The starting design is a 69-residue minibinder that lies against a face made mostly of β-strands on the sporulation and cell division protein SsgA.

Target sequence: MTLPFPRAAPGPALRFAVLGADHDPAALAPTLRLRVAVSETTGTRVHALALRTQIRIEPARRRYSAAEQRRLVELFGEPERWGRTLNPVQLATVSTVTPGFTAEHTLTLDVPLTADTDLAATRYFRGLAGPDDPDDPDDPDDRATHRPGAATSDGEAPLLLLFSGTVFYEGDTGVQVGLVPWSSEATFHLPVAVWRAMMAAHHGGTVWIRLPERTAGDLAAWRAARALPSWDQTVAALLAAAEGHGGGRAP

Starting binder: SRRYRMEFRENGRGFEPFPFESEEEEERFLRLLERIAEENNWNYKYEETDDSVTFVLYNDDRKIELTFT

Modelled complex:
């Protein structure tokens, strides 16, 4: 083909698949680890791949039980509006560089969560039922309301990975540079159990609360004055006092 | 706040920039490119401006420019 409008130089035929997920218990922040296979299907040697991956939750890609719908109102509003409000939840955008390979390379994407992303994602995952959660007594067996063709999505969150970047490969005239094909993506159903194990490892069934220094100081003084042995007991005592006194009539 | 980005150009055509996570990752990638050039008998050179460094990878037939900022 010798048309006057030349095509972009052909690059390697890259394919991406998520093989599995766990978390990094040694990371300072909650961090998912996604194992990704990168395949090249034409036999072209890849010398290097500078890979950028955008990772998001795609809530519209699964169905939700009535119980899950009620819990997700805080995040997405009423279910009758979900045709327009089930927006993606961004988890992270991460970059990595691979060594050279032919045919296939498996890499691990470390996906640290920021505090804001952690909070939004936590609301979503708290709304989902896990495989061991008890049935909702107010939700008749909603397995009968499953839509035909729905993925196996109970106990899982639908992730979308969008790939971009620069590939260095062996072409006809030696080393060539090209782009990761636009529209390169992979889907993955992240088990709720993986998310929960990550959060348990980093939060231990607890949450972080950020307080202004003055507020934290006042709370510490209140605790010390009462010789309370833990923050849990301190907050419990404050909540009990507020219930009994109609909420902080003091100056 | 300095961006650590790489722009690829060939024959005056550029592509969407690649953002590195850190200066260290950018430097490691640059060293990888030097190794690739040397192992494949390509010439390379650096061209500097006030704001950027361009790694030029070339032989008799082709010239590839990667600009790092």
């Amino acid at each position: 083909m010798t048309l006057p409008f030349p095509r972009a130089a052909p690059g390697p035929a890259l394919r991406f698949a998520v093989l599995g997920a766990d978390h990094d218990p040694a990371a300072l922040a909650p961090t998912l680890r996604l194992r990704v296979a990168v395949s090249e299907t034409t036999g072209t040697r890849v010398h290097a791949l500078a890979l950028r991956t955008q990772i998001r939750i795609e809530p519209a890609r699964r169905r939700y039980s009535a119980a899950e719908q009620r819990r997700l109102v805080e995040l997405f509003g009423e279910p009758e509006r979900w045709g327009r409000t089930l927006n993606p939840v961004q988890l992270a955008t991460v970059s990595t560089v691979t060594p050279g390979f032919t045919a296939e390379h498996t890499l691990t994407l470390d996906v640290p969560l920021t505090a804001d992303t952690d909070l939004a994602a936590t609301r979503y995952f708290r709304g989902l039922a896990g495989p061991d959660d008890p049935d909702d007594p107010d939700d008749p067996d909603d397995r009968a309301t499953h839509r035909p063709g729905a993925a196996t999505s109970d106990g899982e969150a639908p992730l979308l990975l969008l790939f971009s970047g620069t590939v260095f490969y062996e072409g006809d005239t030696g080393v060539q540079v090209g782009l990761v094909p636009w529209s390169s993506e992979a889907t993955f159903h992240l088990p709720v159990a993986v998310w929960r194990a990550m959060m348990a490892a980093h939060h231990g069934g607890t949450v972080w609360i950020r307080l202004p220094e003055r507020t934290a100081g006042d709370l510490a003084a209140w605790r010390a004055a009462r010789a309370l042995p833990s923050w849990d007991q301190t907050v419990a005592a404050l909540l009990a006092a507020a219930e009994g006194h109609g909420g902080g009539r003091a100056p | 706040s300095r961006r650590y980005r790489m722009e690829f150009r060939e024959n005056g055509r550029g592509f969407e920039p690649f953002p590195f996570e850190s200066e260290e990752e950018e430097e490691r990638f640059l060293r990888l490119l030097e190794r690739i050039a040397e192992e494949n008998n390509w010439n390379y050179k650096y061209e500097e401006t006030d704001d950027s460094v361009t790694f030029v990878l070339y032989n008799d037939d082709r010239k590839i420019e990667l600009t790092f900022t």

A binder loop sets Phe18 against the target's Ala50, Leu51, Arg52, Ser95 and Gly165, while binder Pro19 and Glu21 hydrogen-bond to target Ser95. The binder's first helix runs past the target's His47, Ala48, Val97, Phe168 and Val175, and its first and fourth strands meet target Val177. Every structure and binding effect described here is computed, not measured.

## Mutant 1: positions 16 and 36

Binder Glu16, a loop residue with no steady target contact, goes to Leu, and helix residue Ile36, which touches target His47 and Val175, goes to Val. Predicted affinity rises sharply, making this the current lead. Val36 keeps only His47, and Leu16 stays off the target. Binder Phe15 gains target Val177 and Gly178, and binder Glu25 gains target Thr96. The shorter side chain may let the binder settle closer, but neither mutation can be credited alone.

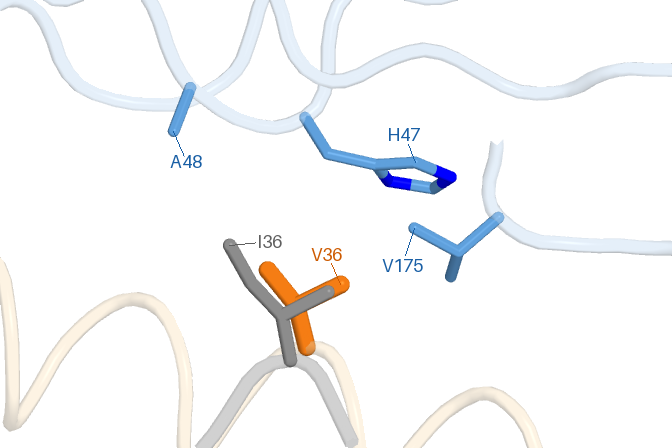
Ile36 to Val beside target His47, Ala48 and Val175, with the old side chain gray, the new one orange and target residues blue. Here and below, any dashes link polar atoms that lie close in one sampled model; the text counts only contacts that most of the models share.

## Mutant 2: position 30

Leu30 to Phe changes a helix residue that has no steady hold on the target. The mutant scores far below the current lead. It cannot be placed with confidence, so contacts offer no explanation, though the ring might disturb the binder's own packing.

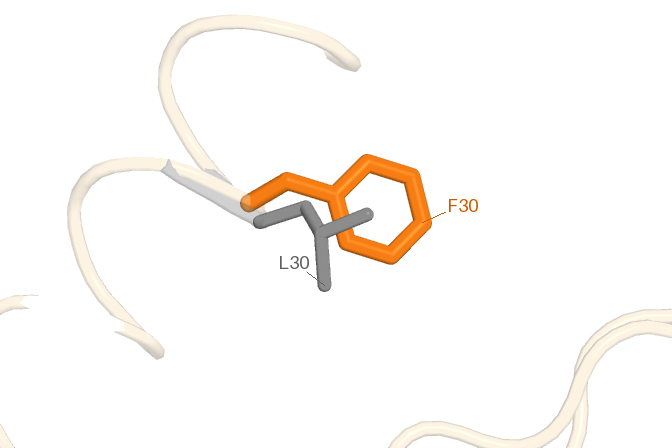
Leu30 to Phe, with no target residue near enough to draw.

## Mutant 3: position 29

Helix residue Phe29, which rests on target Ala48, Ala50, Val97 and Phe168, becomes Leu. This is expected to be a much weaker binder. Leu29 keeps Val97 and Phe168 but misses the alanines, and the binder's loop loses some packing. A broad ring probably covers this nonpolar patch better.

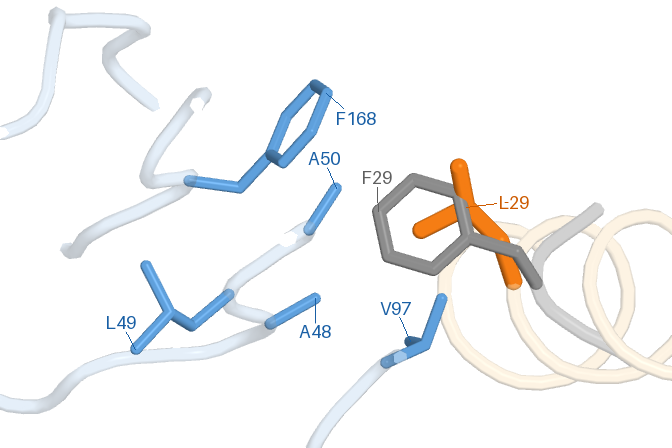
Phe29 to Leu among target Ala48, Ala50, Val97 and Phe168.

## Mutant 4: position 25

Glu25 to Met removes a charge from the helix where it lies on target Thr96 and Val97. Predicted affinity falls. Met25 touches the same residues, but contacts elsewhere reshuffle, with binder Phe15 leaving target Val177 and Gly178. A polar side chain may better suit this spot near the target's serine and threonine.

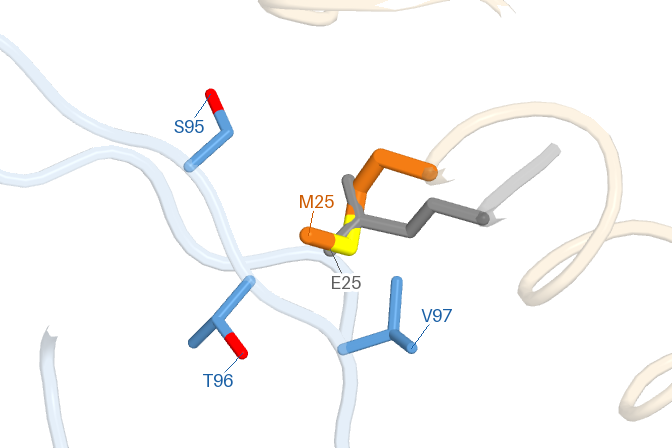
Glu25 to Met beside target Ser95, Thr96 and Val97.

## Mutant 5: position 40

Asn40, on the helix against target Val175, becomes Arg. The mutation is expected to hurt considerably. Arg40 reaches target His47 and forms a salt bridge with Glu170, but leaves Val175, and binder Met6 and Phe15 also lose packing. The new ion pair apparently does not repay these losses.

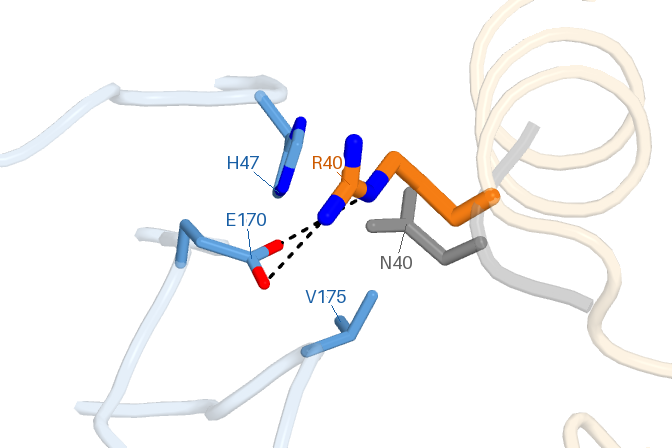
Asn40 to Arg near target His47, Glu170 and Val175.

## Mutant 6: positions 32 and 64

Leu32 to Met alters a helix contact with target Ala48 and Pro99, while Ile64 to Phe alters a fourth-strand contact with target Val177. The pair scores far below the current lead. No reliable pose emerges. Either shape change could spoil the fit, and their effects cannot be separated.

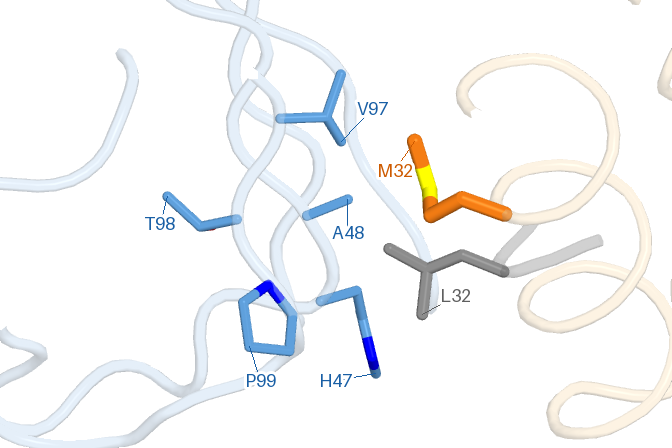
Leu32 to Met near target Ala48 and Pro99.

## Mutant 7: position 29

Phe29 to Met puts a flexible chain in place of the ring that covers target Ala48, Ala50, Val97 and Phe168. Predicted affinity is much lower. Met29 retains all but Ala48, while binder Phe15 and Glu25 lose packing. As with Leu, being hydrophobic seems insufficient in this lead.

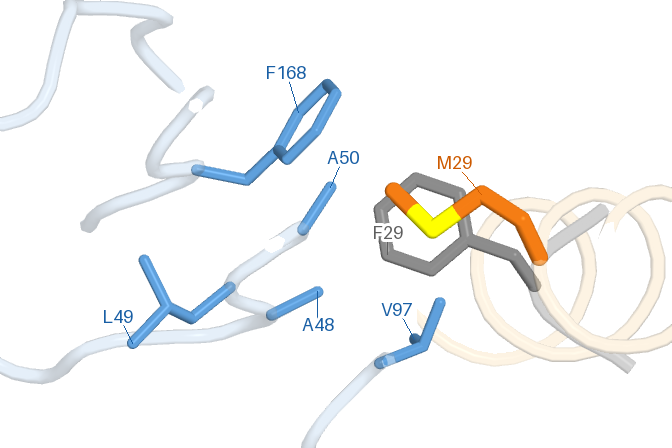
Phe29 to Met among target Ala48, Ala50, Val97 and Phe168.

## Mutant 8: positions 18 and 21

In the loop, Phe18 goes to Ile and Glu21 to Thr. The ring sits among target Ala50, Leu51, Arg52, Ser95 and Gly165, and the glutamate touches target Val94 and hydrogen-bonds to the Ser95 backbone. A far weaker binder is expected. The pose shifts, and both new residues only graze the target. Lost ring packing, the lost hydrogen bond or both could be responsible.

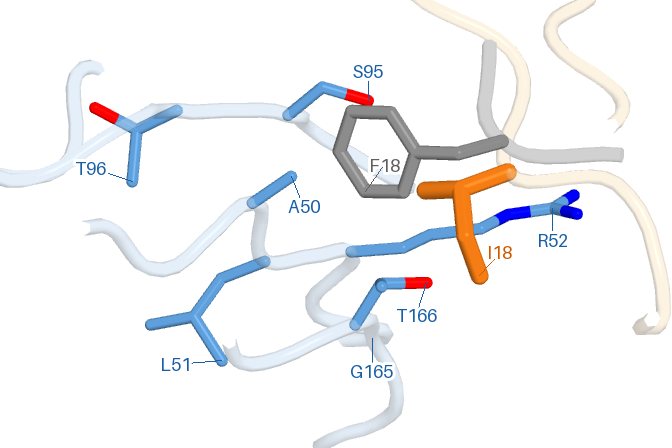
Phe18 to Ile near target Ala50, Leu51, Arg52, Ser95 and Gly165.

## Mutant 9: positions 11 and 33

Asn11 to Ser changes a loop residue with no lasting target contact, and Leu33 to Phe enlarges a helix residue resting on target Phe168. Predicted affinity falls steeply. Phe33 still meets Phe168, but the binder shifts and its Phe18 loses target Ala50 and Ser95. Extra bulk is a plausible cause, although Ser11 may contribute.

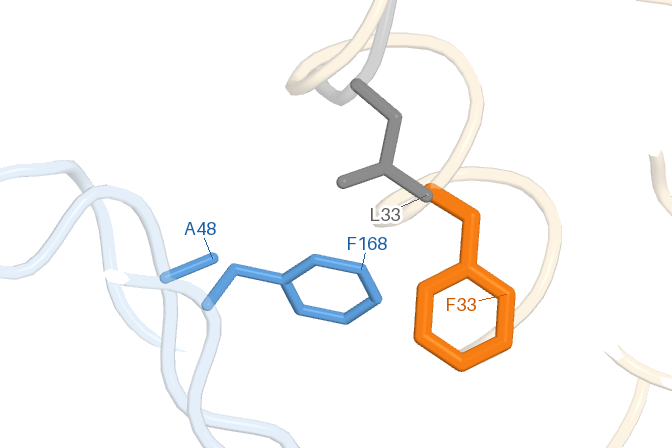
Leu33 to Phe near target Ala48 and Phe168.

## Mutant 10: positions 32 and 40

Leu32, against target Ala48 and Pro99, goes to Met, and Asn40, against target Val175, goes to Asp. The combination scores far below the current lead. Its placement is uncertain. Asp40 might be repelled by target Glu170, but Met32 also appeared in mutant 6, so either could be at fault.

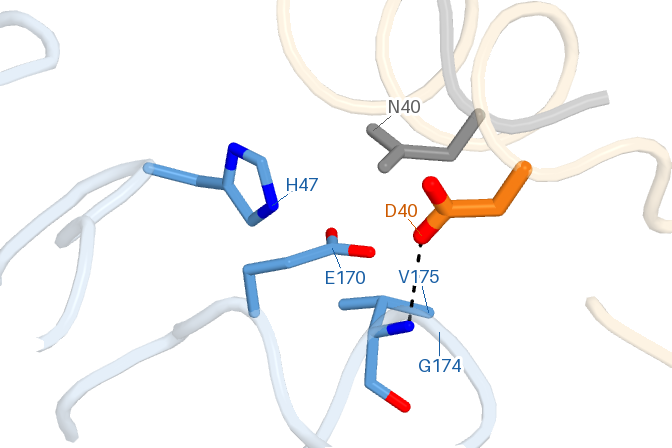
Asn40 to Asp near target His47, Glu170 and Val175.

## Mutant 11: position 32

Leu32 to Ile moves the branch point of the side chain touching target Ala48 and Pro99. Predicted affinity is much higher, and this becomes the current lead. Ile32 keeps only Pro99. Target Ser95 trades its backbone hydrogen bond with binder Pro19 for one with binder Glu21, and also bonds to binder Glu25. The benefit may come from this reseating of neighboring residues.

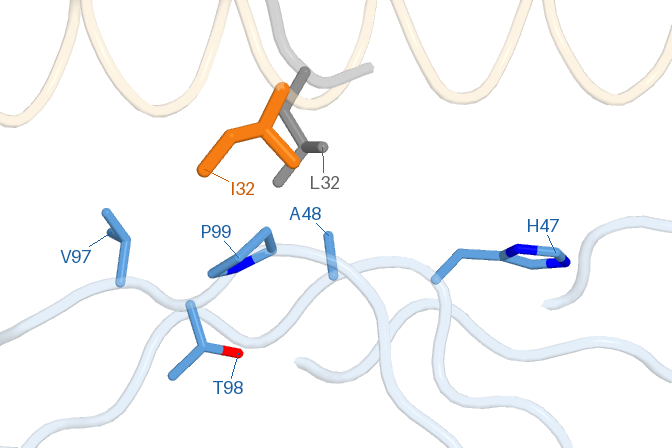
Leu32 to Ile near target Ala48, Val97 and Pro99.

## Mutant 12: positions 7 and 33

Glu7, a first-strand residue with no steady target contact, becomes Tyr, and Leu33, on target Phe168, becomes Trp. Together they are expected to hurt greatly. Trp33 still touches Phe168, but the binder adopts a different pose. The large ring may not fit the earlier arrangement, though Tyr7 cannot be ruled out.

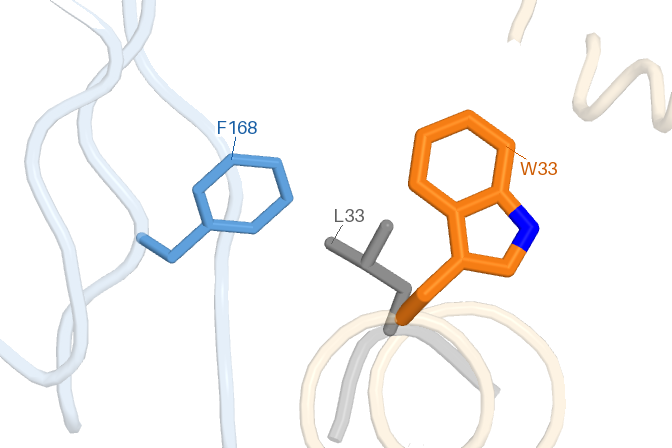
Leu33 to Trp beside target Phe168.

## Mutant 13: position 21

Glu21 to Asp shortens the loop residue that touches target Val94 and hydrogen-bonds to Ser95. This is expected to be a stronger binder, and it takes over as the current lead. Asp21 keeps those interactions, adds further hydrogen bonding to Ser95 and forms a salt bridge with target Arg52. The shorter chain seems to place its carboxylate within reach of both partners.

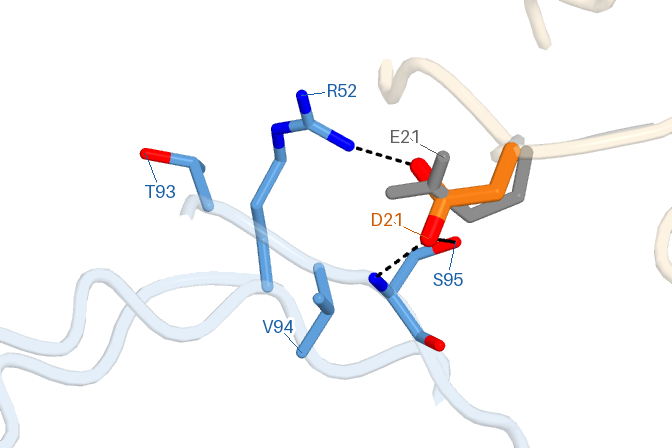
Glu21 to Asp near target Arg52, Val94 and Ser95.

## Mutant 14: positions 27 and 29

Glu27 to Leu changes a helix residue without steady target contact, and Phe29 to Met replaces the ring now spanning target Ala48, Leu49, Ala50, Val97 and Phe168. Predicted affinity is essentially unchanged, and the current lead stays. Met29 keeps only Val97 and Phe168, while binder Met6 gains target Phe168 and binder Leu57 gains target Val175. Those contacts, Leu27 or the mutations adopted since mutant 7 may offset the missing ring.

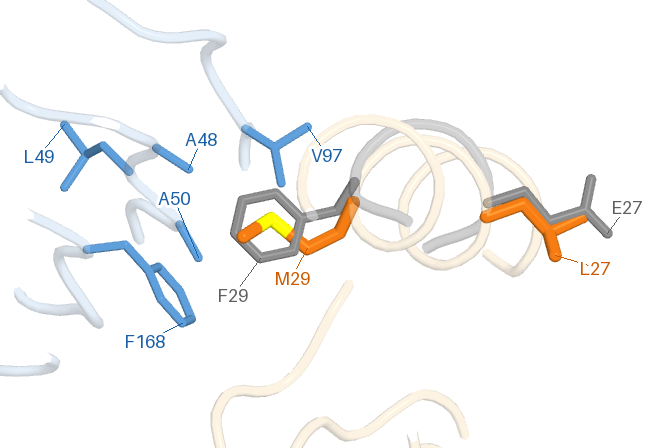
Phe29 to Met and Glu27 to Leu, with target Ala48, Leu49, Ala50, Val97 and Phe168.

## Mutant 15: positions 33 and 39

On the helix, Leu33, which meets target Phe168, goes to Ile, and Glu39, which has no regular target partner, goes to Asn. The mutant scores far below the current lead. The binder sits differently, with Ile33 on Phe168 and Asn39 on target Gly174. Ile is no larger than Leu, so shape may matter here as well as size, but position 33 never changes alone.

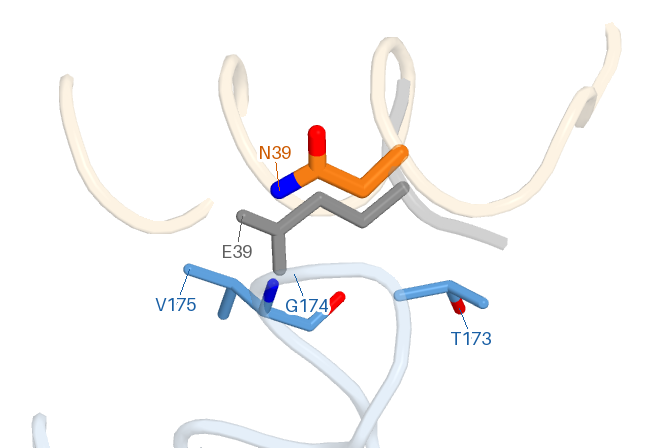
Glu39 to Asn near target Thr173, Gly174 and Val175.

## The final design and its interface

The best design is mutant 13, which carries Glu16 to Leu, Glu21 to Asp, Leu32 to Ile and Ile36 to Val. It scores far above the start, and its interface is predicted with confidence.

Final binder: SRRYRMEFRENGRGFLPFPFDSEEEEERFLRILERVAEENNWNYKYEETDDSVTFVLYNDDRKIELTFT

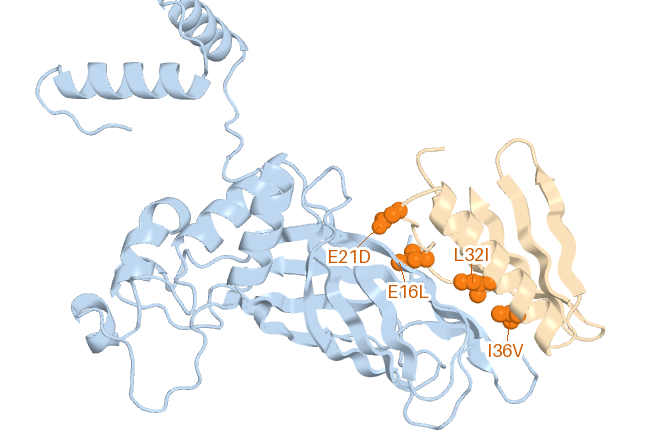
The final complex, with the target pale blue, the binder pale orange and the side chains that differ from the start as orange spheres.

The predictions favor a binder with aromatic cover on the target's strands: Phe18 by target Ala50, Arg52 and Gly165, and Phe29 across target Ala48 to Ala50, Val97 and Phe168, although Met29 is tolerated in one combination. Between them they favor acidic side chains, with Asp21 engaging target Arg52 and Ser95, and Glu25 bonding to target Ser95 and Thr96.

Along the helix, compact residues fare best: Ile32 on target Pro99, Leu33 on Phe168, Val36 on His47 and neutral Asn40 on Val175. Binder Phe8, Phe15 and Ile64 supply nonpolar packing around target Val177. The predictions argue against Phe at binder position 30, Met at 25, Leu at 29 and Arg at 40. Less certainly, because those mutations come in pairs, they also argue against Met at 32, Asp at 40 and replacing Phe18 or Leu33.